# Supplementary Note: A nanobody interface on an *Escherichia coli* sensor protein

## The site and the starting design

A phenylalanine on a strand of the target gives this site its character: a broad aromatic side chain set among aliphatic residues, on a strand whose backbone also pairs with the binder. The target is a sensor protein from *Escherichia coli*, shown here as what may be a single domain; its sequence carries the GGDEF motif typical of diguanylate cyclases. The binder is a nanobody, numbered sequentially along the chain shown.

Target sequence: MLRQLSYSASHDALTHLANRASFEKQLRILLQTVNSTHQRHALVFIDLDRFKAVNDSAGHAAGDALLRELASLMLSMLRSSDVLARLGGDEFGLLLPDCNVESARFIATRIIQCRE

Starting binder sequence: DVQLVESGGGLVNPGGSLRLSCAASGRTSSIIATGWFRQAPGKEREFVVAILRSIPVYDAVSLEGRFTISRDNAKNTVYLQINSLRPEDTAVYYCASMTALAGLDFGDESQYDYWGQGTLVTVSS

Predicted structure:
Amino acid sequence: MLRQLSYSASHDALTHLANRASFEKQLRILLQTVNSTHQRHALVFIDLDRFKAVNDSAGHAAGDALLRELASLMLSMLRSSDVLARLGGDEFGLLLPDCNVESARFIATRIIQCRE
Amino acid sequence: DVQLVESGGGLVNPGGSLRLSCAASGRTSSIIATGWFRQAPGKEREFVVAILRSIPVYDAVSLEGRFTISRDNAKNTVYLQINSLRPEDTAVYYCASMTALAGLDFGDESQYDYWGQGTLVTVSS
């Protein structure tokens, strides 16, 4: 019971990424250390409908297979310390510990290119 | 018991830059995040960027790199630097503050407890 329910409580059923609750928990943990480490972090929210690379996708919610492929691709670009979550629908959250804005832009650009 | 005042708006040429300020007064120690929103004429107000403590919060628009958010704790002021201004950036820009992190929806206006009056940015076409 607890092992399977714990996994479901912390992971997205479609993509197996962290879910919204897990992402929020990890963000709150990071917030407790942000002033003591003086390290720069970044937080990125990606809505596929609002992302600039949605030029000939359906202009609507992405299908399940596309979401799984994008999740796998995004994970392949991330460090083990990074947190990627599906927040619901076509929305993803990305928490980048010890990362400047230029690194965040690089990741976003690769996502745009991978959509076509 | 938090007051926010935006400033720094004005008329600029395309390609120019502006720095907007959001000065906070009152119970400023209760603020955990400050967001910037904008409303173009005839459009709905939209999220631009936020700062959660010292962590910038980006979305597709702000991640383009034309928007930089920063914070001066000594002055209780959050800044929005807008570079490479385009006519579509013409809008009233609002800052808003959040005193509790209720969720992850930084673009949800209902998450913000206090709002400034807005400052107008006009980019000539």
């Amino acid at each position: 019971m607890l092992r399977q329910l714990s996994y479901s409580a912390s992971h997205d059923a479609l993509t197996h990424l962290a879910n919204r609750a897990s992402f929020e928990k990890q963000l709150r943990i990071l917030l407790q250390t942000v002033n003591s480490t003086h390290q720069r972090h970044a937080l990125v929210f990606i809505d596929l409908d609002r992302f600039k690379a949605v030029n000939d996708s359906a202009g609507h919610a992405a299908g399940d297979a596309l979401l799984r492929e994008l999740a796998s691709l995004m994970l392949s670009m991330l460090r083990s310390s990074d947190v990627l979550a599906r927040l619901g629908g076509d929305e993803f959250g990305l928490l980048l510990p010890d990362c400047n804005v230029e690194s965040a832009r690089f990741i976003a650009t690769r996502i745009i290119q991978c959509r076509e | 018991d938090v007051q926010l005042v935006e400033s720094g708006g004005g008329l600029v040429n395309p390609g120019g830059s502006l720095r907007l300020s959001c000065a906070a007064s009152g119970r400023t120690s209760s603020i955990i995040a400050t967001g910037w929103f904008r409303q173009a004429p005839g459009k709905e107000r939209e999220f631009v960027v936020a700062i959660l403590r010292s962590i910038p919060v980006y979305d597709a628009v702000s991640l383009e790199g034309r928007f930089t958010i920063s914070r001066d704790n000594a002055k209780n002021t959050v800044y929005l630097q807008i570079n490479s201004l385009r006519p579509e950036d013409t809008a009233v820009y609002y800052c808003a503050s959040m005193t509790a992190l209720a969720g992850l929806d930084f673009g949800d206006e209902s998450q913000y407890d206090y709002w400034g009056q807005g400052t107008l940015v006009t980019v000539s076409s």

The phenylalanine is Phe45. Beside it on the target lie Ala42, Leu43 and Val44, flanked by helices that contribute Leu27, Leu30, Leu31, Val34, Val101 and Ala108. Charged target residues, among them Arg20, Glu24, Arg28, Arg50 and Arg105, ring this greasy surface.

In the starting design, the binder's second loop (CDR2) lies along the strand: Pro56 and Tyr58 form backbone hydrogen bonds with it, while Leu52, Ile55 and Val57 supply hydrophobic contacts. The third loop (CDR3) brings Leu101, Leu104 and Phe106. All structures and outcomes here are computed; the binding labels express predicted interface quality, and no experiment stands behind them.

## The tip of the second loop: Ile55

The first mutant carries I55G, and the substitution is predicted to weaken binding greatly relative to the starting design. Ile55 of the binder rests against target residues Leu30, Val34, His41 and Ala42. With glycine the modelling settles on no reliable placement, so the new contacts cannot be described. Glycine has no side chain to fill this greasy spot, which probably accounts for the loss. The starting design is retained.

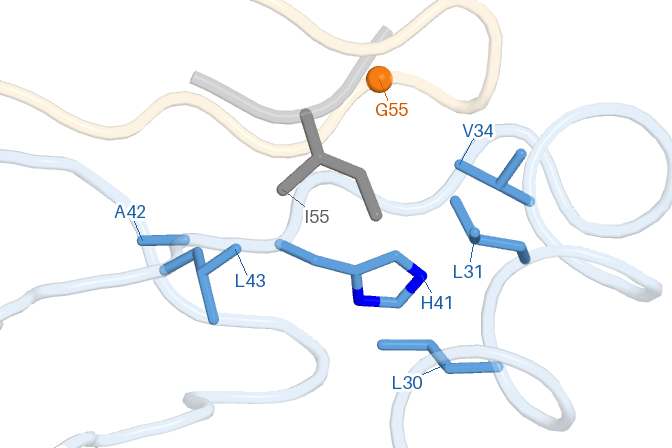
I55G, with the old side chain in gray, the new one in orange and target residues including Leu30, Val34, His41 and Ala42 in blue; the variant is laid onto the earlier pose. Only one of the repeated predictions is pictured each time, with dashes for its possible hydrogen bonds; the text goes by what most predictions agree on, which may be fewer bonds.

The next mutant carries I55L. According to the prediction, this variant binds the target far worse than the best design so far, still the starting one. The same contacts with Leu30, Val34, His41 and Ala42 are at stake, and again no dependable pose emerges. Leucine is as hydrophobic as isoleucine and equal in size, but it branches at a different point, so side-chain shape may matter here. The substitution is dropped.

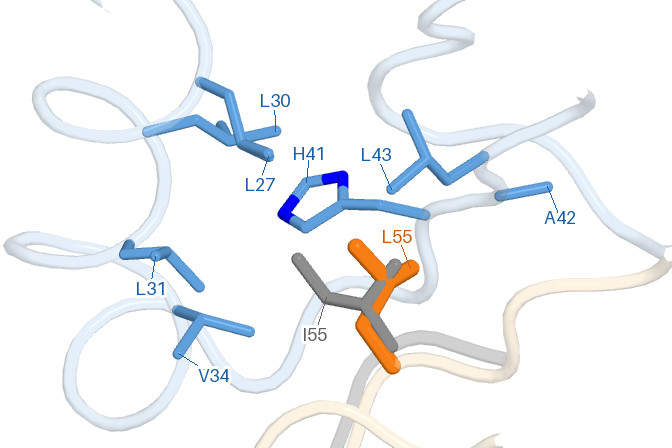
I55L beside target residues Leu30, Val34, His41 and Ala42, laid onto the earlier pose.

## The third loop: Ala102 and Leu104

A102L places a larger side chain in the binder's third loop. Predicted affinity for the variant goes down sharply against the starting design. Ala102 has no steady contact with the target, and the leucine version yields no trustworthy pose. The contacts therefore do not explain the result; added bulk disturbing the loop is one possibility. The starting design remains the reference.

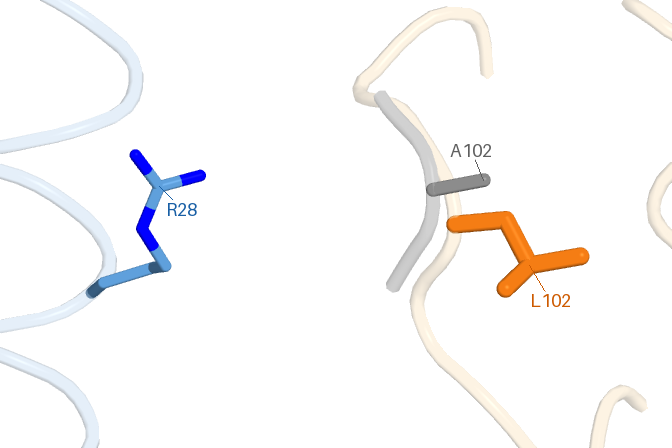
A102L in the third loop, with target residue Arg28.

In the L104F mutant, the substitution seems, on the prediction, to hurt binding badly compared with the starting design. Leu104 of the binder sits against Phe23, Glu24 and Phe45 of the target. The phenylalanine cannot be placed with confidence. It is hydrophobic too, but larger and flat, so a poor fit in the space leucine occupies is a reasonable inference. This change is not kept.

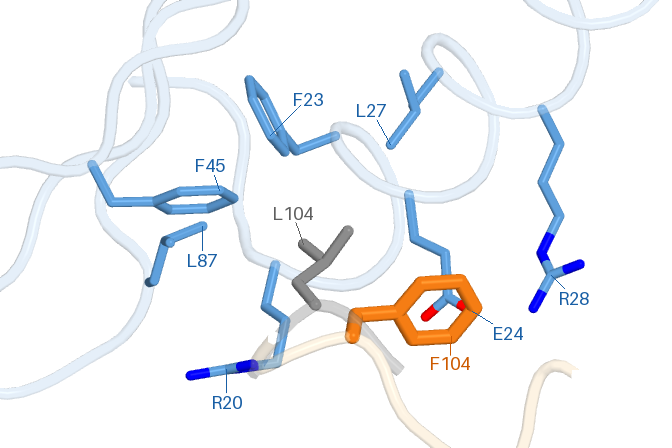
L104F near target residues Phe23, Glu24 and Phe45, laid onto the earlier pose.

## Along the second loop, from Leu52 to Asp59

R53T replaces a long, charged side chain in the second loop with a short, polar one. It is predicted to improve binding over the starting design, by a plain margin. Both Arg53 and Thr53 rest against Leu31 of the target, so the direct contact survives. Nearby, Ala60 of the binder gains a backbone-to-backbone hydrogen bond with Phe45 and a contact with Ile112, while giving up Phe51. Removing a charge from beside a leucine plausibly helps. R53T is carried forward, and the design containing it becomes the best so far.

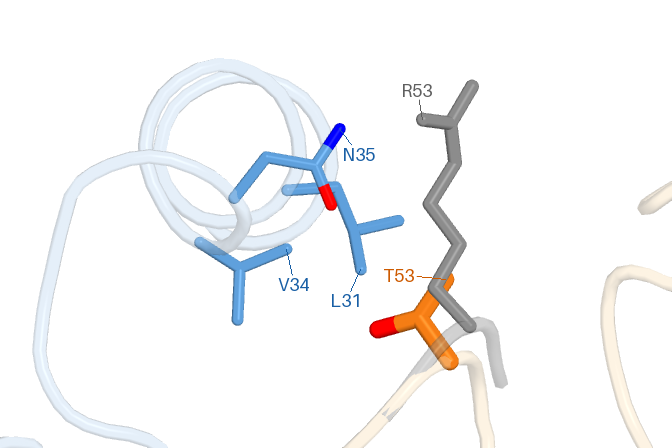
R53T beside target residues Leu31 and Val34.

Built on that design, the next mutant combines L52V and L104A. According to the prediction, the double variant binds the target worse than the best design so far. At position 52, contact with Leu27 and Leu31 shrinks to Leu31 alone. At position 104, alanine keeps Phe23 but loses the packing on Glu24 and Phe45, though its backbone now hydrogen-bonds to Glu24. Phe106 gains Leu27. Both new side chains are smaller, and lost hydrophobic contact is the likely cause, but the two effects cannot be separated. Neither substitution is kept.

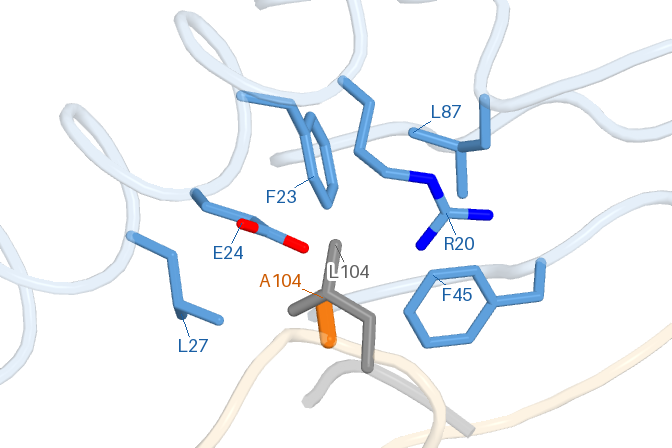
L104A, from the L52V and L104A mutant, near target residues Phe23, Glu24 and Phe45.

T53R and S54G come together in the following mutant, the first of them restoring the original arginine. Predicted affinity for this variant goes down, plainly, against the best design so far. Arg53 still lies on Leu31, whereas Gly54 loses the light touch that Ser54 has with Val34. Phe67 gains a backbone hydrogen bond to Arg105, and Leu104 gains contact with Arg20, yet the prediction still falls. The returning arginine agrees with the R53T result, but glycine may contribute as well. The design with Thr53 and Ser54 stands.

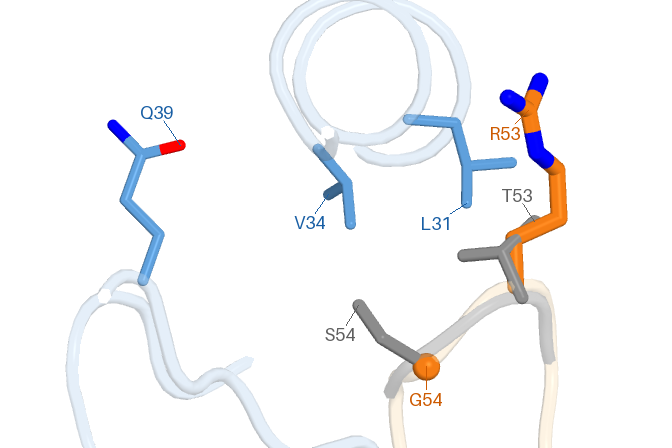
T53R and S54G beside target residues Leu31 and Val34.

Y58N and D59E are introduced together where the loop runs along the target strand. The pair seems, on the prediction, to hurt binding severely relative to the best design so far. Tyr58 shares backbone hydrogen bonds with Leu43 and Phe45 and rests on Val101; Asp59 forms a salt bridge with Arg50. No reliable pose shows what replaces these contacts. Glutamate keeps the negative charge, so the smaller, more polar asparagine beside Val101 is a plausible culprit, though not an isolated one. Both substitutions are set aside.

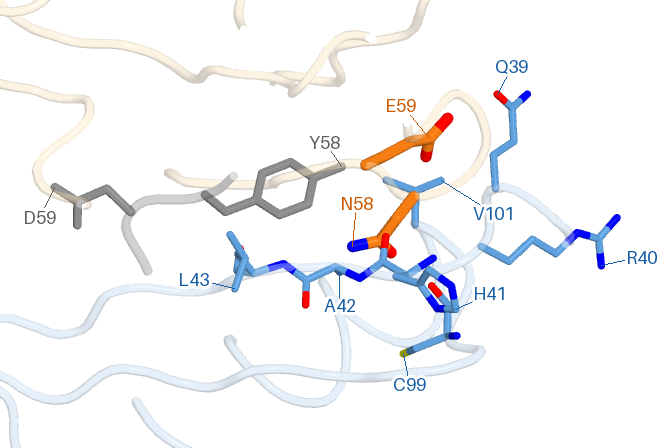
Y58N and D59E near target residues Leu43 and Val101, laid onto the earlier pose.

S54F puts a large aromatic ring where a small serine sits. It is predicted to weaken binding greatly against the best design so far. Ser54 makes only slight contact with Val34 of the target, and the phenylalanine has no dependable placement. There may simply be too little room for a ring at this point. Ser54 is retained.

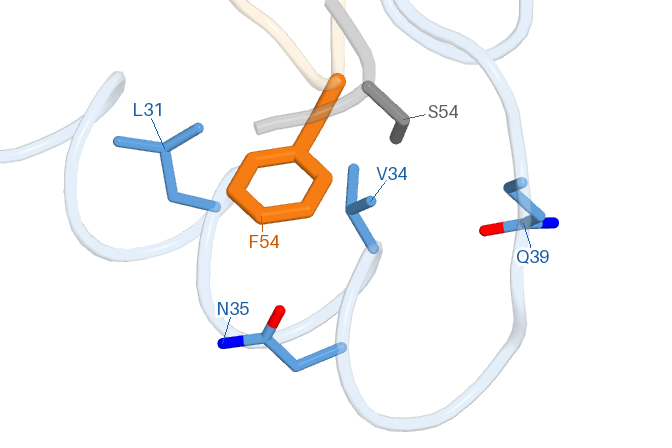
S54F near target residues Leu31 and Val34.

I55T returns to the tip of the loop. According to the prediction, the variant binds the target worse than the best design so far. There, Ile55 packs against Leu30, His41, Ala42 and Leu43. In the mutant the whole binder adopts a different pose, with Thr55 against Ala65, Leu66 and Glu69 and hydrogen-bonded to Glu69. Threonine is branched like isoleucine but more polar, so it probably suits the original greasy spot less well. Ile55 stays.

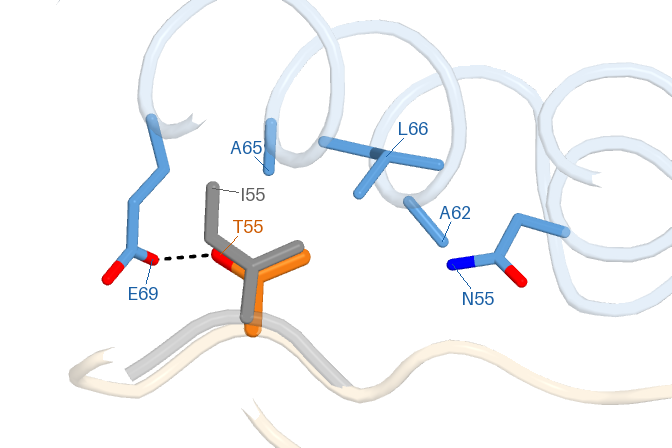
I55T near target residues Ala65, Leu66 and Glu69, with the old binder laid onto the new pose.

## The strand-pairing segment and its neighbors in the third loop

Y58M and A102P are made together, one in each loop. Predicted affinity for the double variant goes up by a large margin over the best design so far. Met58 keeps the backbone hydrogen bonds with Leu43 and Phe45 but leaves Val101, which Pro56 now covers. Phe67 gains a backbone hydrogen bond to Arg105, while Ala60 loses its contacts with Phe45 and Ile112. Position 102 goes from a slight touch on Glu24 to no steady contact. These exchanges do not clearly account for so large a gain; proline's stiffening of the loop may contribute, but neither substitution is tested alone. Both are carried forward in the new best design so far.

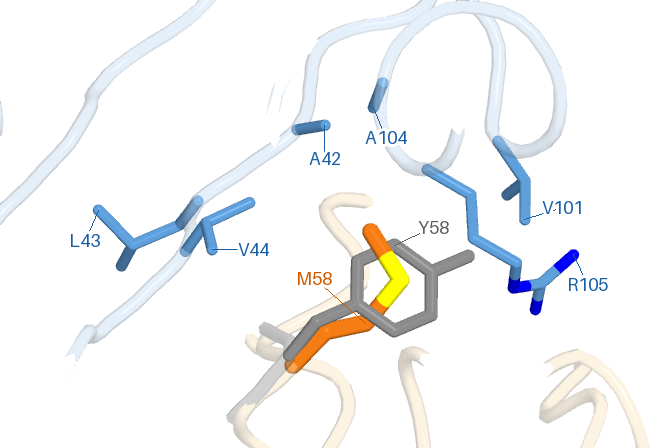
Y58M near target residues Leu43, Val101 and Arg105.

V57W and L101Y, again one per loop, are the next pair. Together they seem, on the prediction, to hurt binding badly relative to the best design so far. Val57 packs on Leu43 and Phe45, while Leu101 lies on Arg28 and hydrogen-bonds to it through its backbone. Neither new aromatic side chain can be placed reliably. Both are much larger than the residues they replace, so crowding is a fair inference, with the blame undivided. Val57 and Leu101 remain.

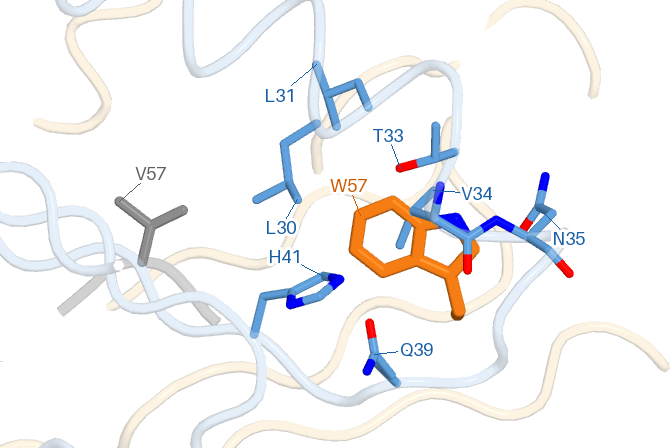
V57W near target residues Leu30, Val34 and His41, laid onto the earlier pose.

## Leu52, Asp59 and Phe106

L52I and D59R are combined in the next mutant, which is predicted to bind far more weakly than the best design so far. Ile52 keeps Leu31 but loses Leu27. Asp59, which only grazes Phe45 in the current design, becomes an arginine in a salt bridge with Asp47 of the target. Ile55 and Pro56 also gain contacts. Against this, Asp105 of the binder loses its salt bridge with Arg20, and Phe106 loses Leu43. Those losses may outweigh the gains, but the pair leaves the cause unresolved. Neither change is kept.

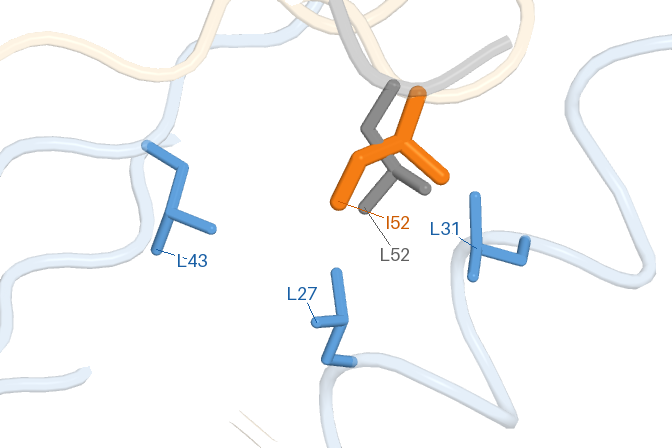
L52I, from the L52I and D59R mutant, beside target residues Leu27 and Leu31.

F106I exchanges an aromatic side chain for an aliphatic one. According to the prediction, the variant binds the target far worse than the best design so far. Phe106 of the binder packs on Leu43 and Phe45, and isoleucine gives no dependable pose. It is hydrophobic but smaller and not aromatic, so it probably covers Phe45 less fully. Phe106 is retained.

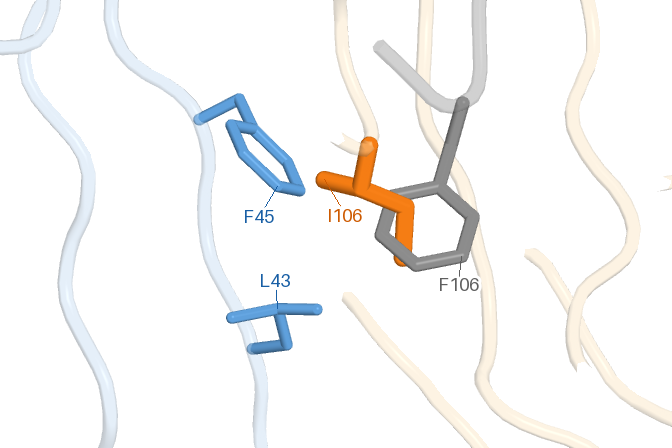
F106I beside target residues Leu43 and Phe45.

L52H and F106V change both loops at once. Predicted affinity for the double variant goes down sharply from the best design so far. Leu52 contacts Leu27 and Leu31; Phe106 contacts Leu43 and Phe45. Neither replacement is confidently placed. Histidine is more polar and valine smaller, and either could weaken these greasy contacts. The design is left unchanged.

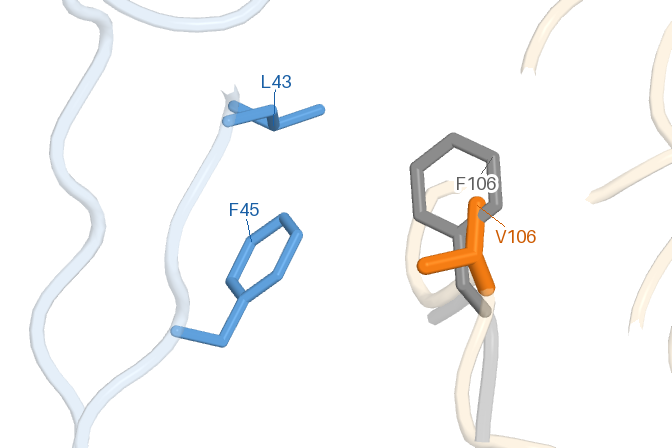
F106V, from the L52H and F106V mutant, beside target residues Leu43 and Phe45, laid onto the earlier pose.

L52E appears together with G103T. The pair seems, on the prediction, to hurt binding severely compared with the best design so far. Glutamate would set a negative charge against Leu27 and Leu31, a likely problem. Gly103, however, lightly touches Glu24 and becomes a bulkier threonine, so it may share responsibility. No reliable pose settles the matter, and both substitutions are dropped.

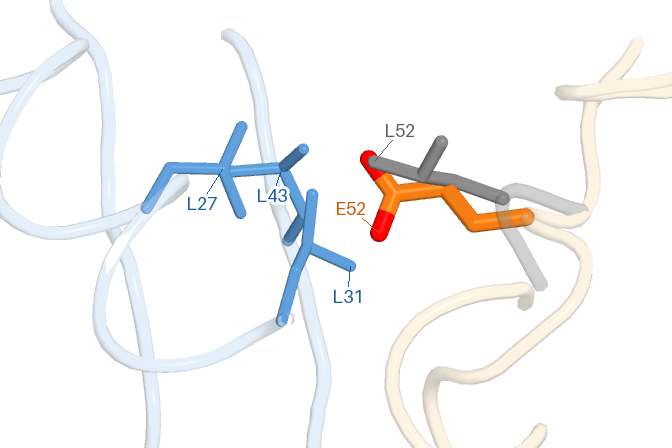
L52E beside target residues Leu27 and Leu31, laid onto the earlier pose.

L52F and D59S form the next pair, predicted to weaken binding greatly against the best design so far. Phenylalanine is hydrophobic but larger than the leucine that fits against Leu27 and Leu31. Serine removes the charge of Asp59, which itself only brushes Phe45. With no trustworthy pose, excess size at position 52 is the simpler inference, but it is unproven. Leu52 and Asp59 stay.

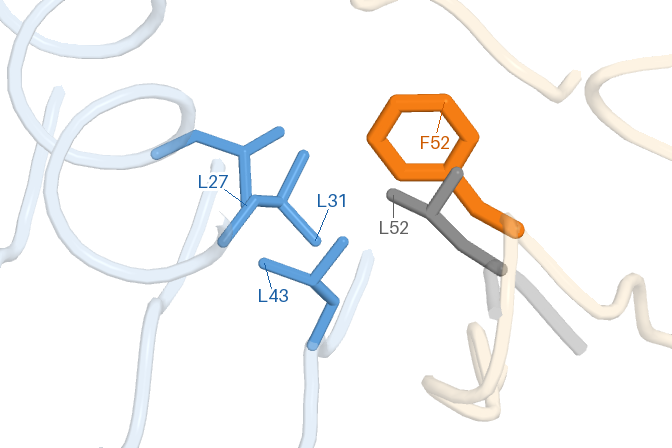
L52F beside target residues Leu27 and Leu31.

L52I and F106M are made together. According to the prediction, this variant binds the target far worse than the best design so far. Ile52 again holds Leu31 and loses Leu27, Met106 has no steady contact in place of Leu43 and Phe45, and the Asp105 salt bridge with Arg20 disappears. Ile55 gains Leu31. The lost hydrophobic cover offers a plausible reason, shared between the two positions. Neither is carried forward.

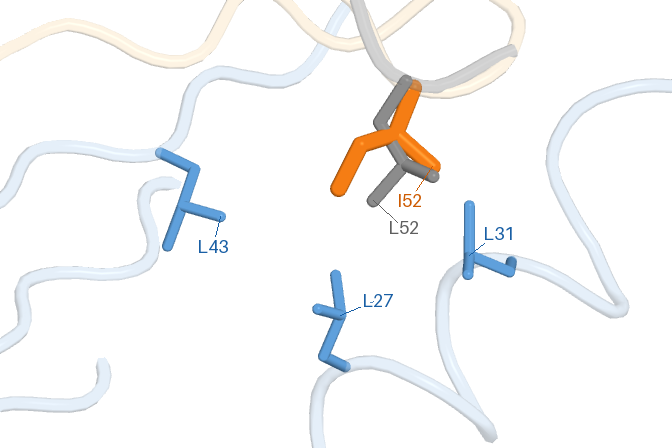
L52I, from the L52I and F106M mutant, beside target residues Leu27 and Leu31.

## The final design and what the target wants

The best design overall is therefore the one carrying R53T, Y58M and A102P, with a predicted interface far better than that of the start.

Final binder sequence: DVQLVESGGGLVNPGGSLRLSCAASGRTSSIIATGWFRQAPGKEREFVVAILTSIPVMDAVSLEGRFTISRDNAKNTVYLQINSLRPEDTAVYYCASMTALPGLDFGDESQYDYWGQGTLVTVSS

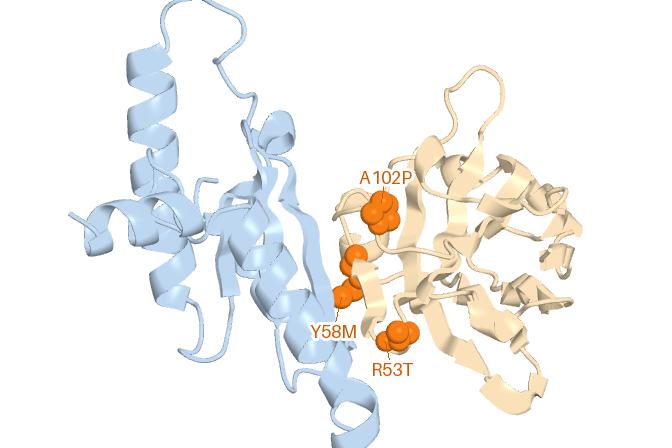
The whole final complex, with the target in pale blue, the binder in pale orange and the side chains that differ from the start as orange spheres.

The predictions favor a binder that lays its second loop along the target strand and covers the surrounding greasy surface with closely fitted side chains. Position 55 favors isoleucine: glycine, leucine and threonine each fare worse alone, so hydrophobicity by itself is not enough. Position 52 appears to favor leucine, which reaches both Leu27 and Leu31, although every alternative there is tested alongside another change. Position 57 holds a compact valine on Leu43 and Phe45; tryptophan is tried only with a second substitution.

In the third loop, position 104 favors leucine. Phenylalanine alone is predicted to be far worse, and alanine does worse in a pair. Position 106 favors phenylalanine against Leu43 and Phe45; isoleucine alone fails to replace it, and valine and methionine do no better in pairs. Leu101 keeps contact with Arg28, and Asp105 supplies a negative charge opposite Arg20.

Around this core, the predictions favor restraint. Threonine is preferred to arginine at position 53, and small serine to phenylalanine at 54. Methionine at 58 and proline at 102 are favored as a pair, with their separate contributions unknown, while leucine at 102 is disfavored. Aspartate at 59 is best left alone, though its alternatives are never isolated. The main things to avoid are oversized side chains where the fit is close, and polar or charged ones facing the target's leucines.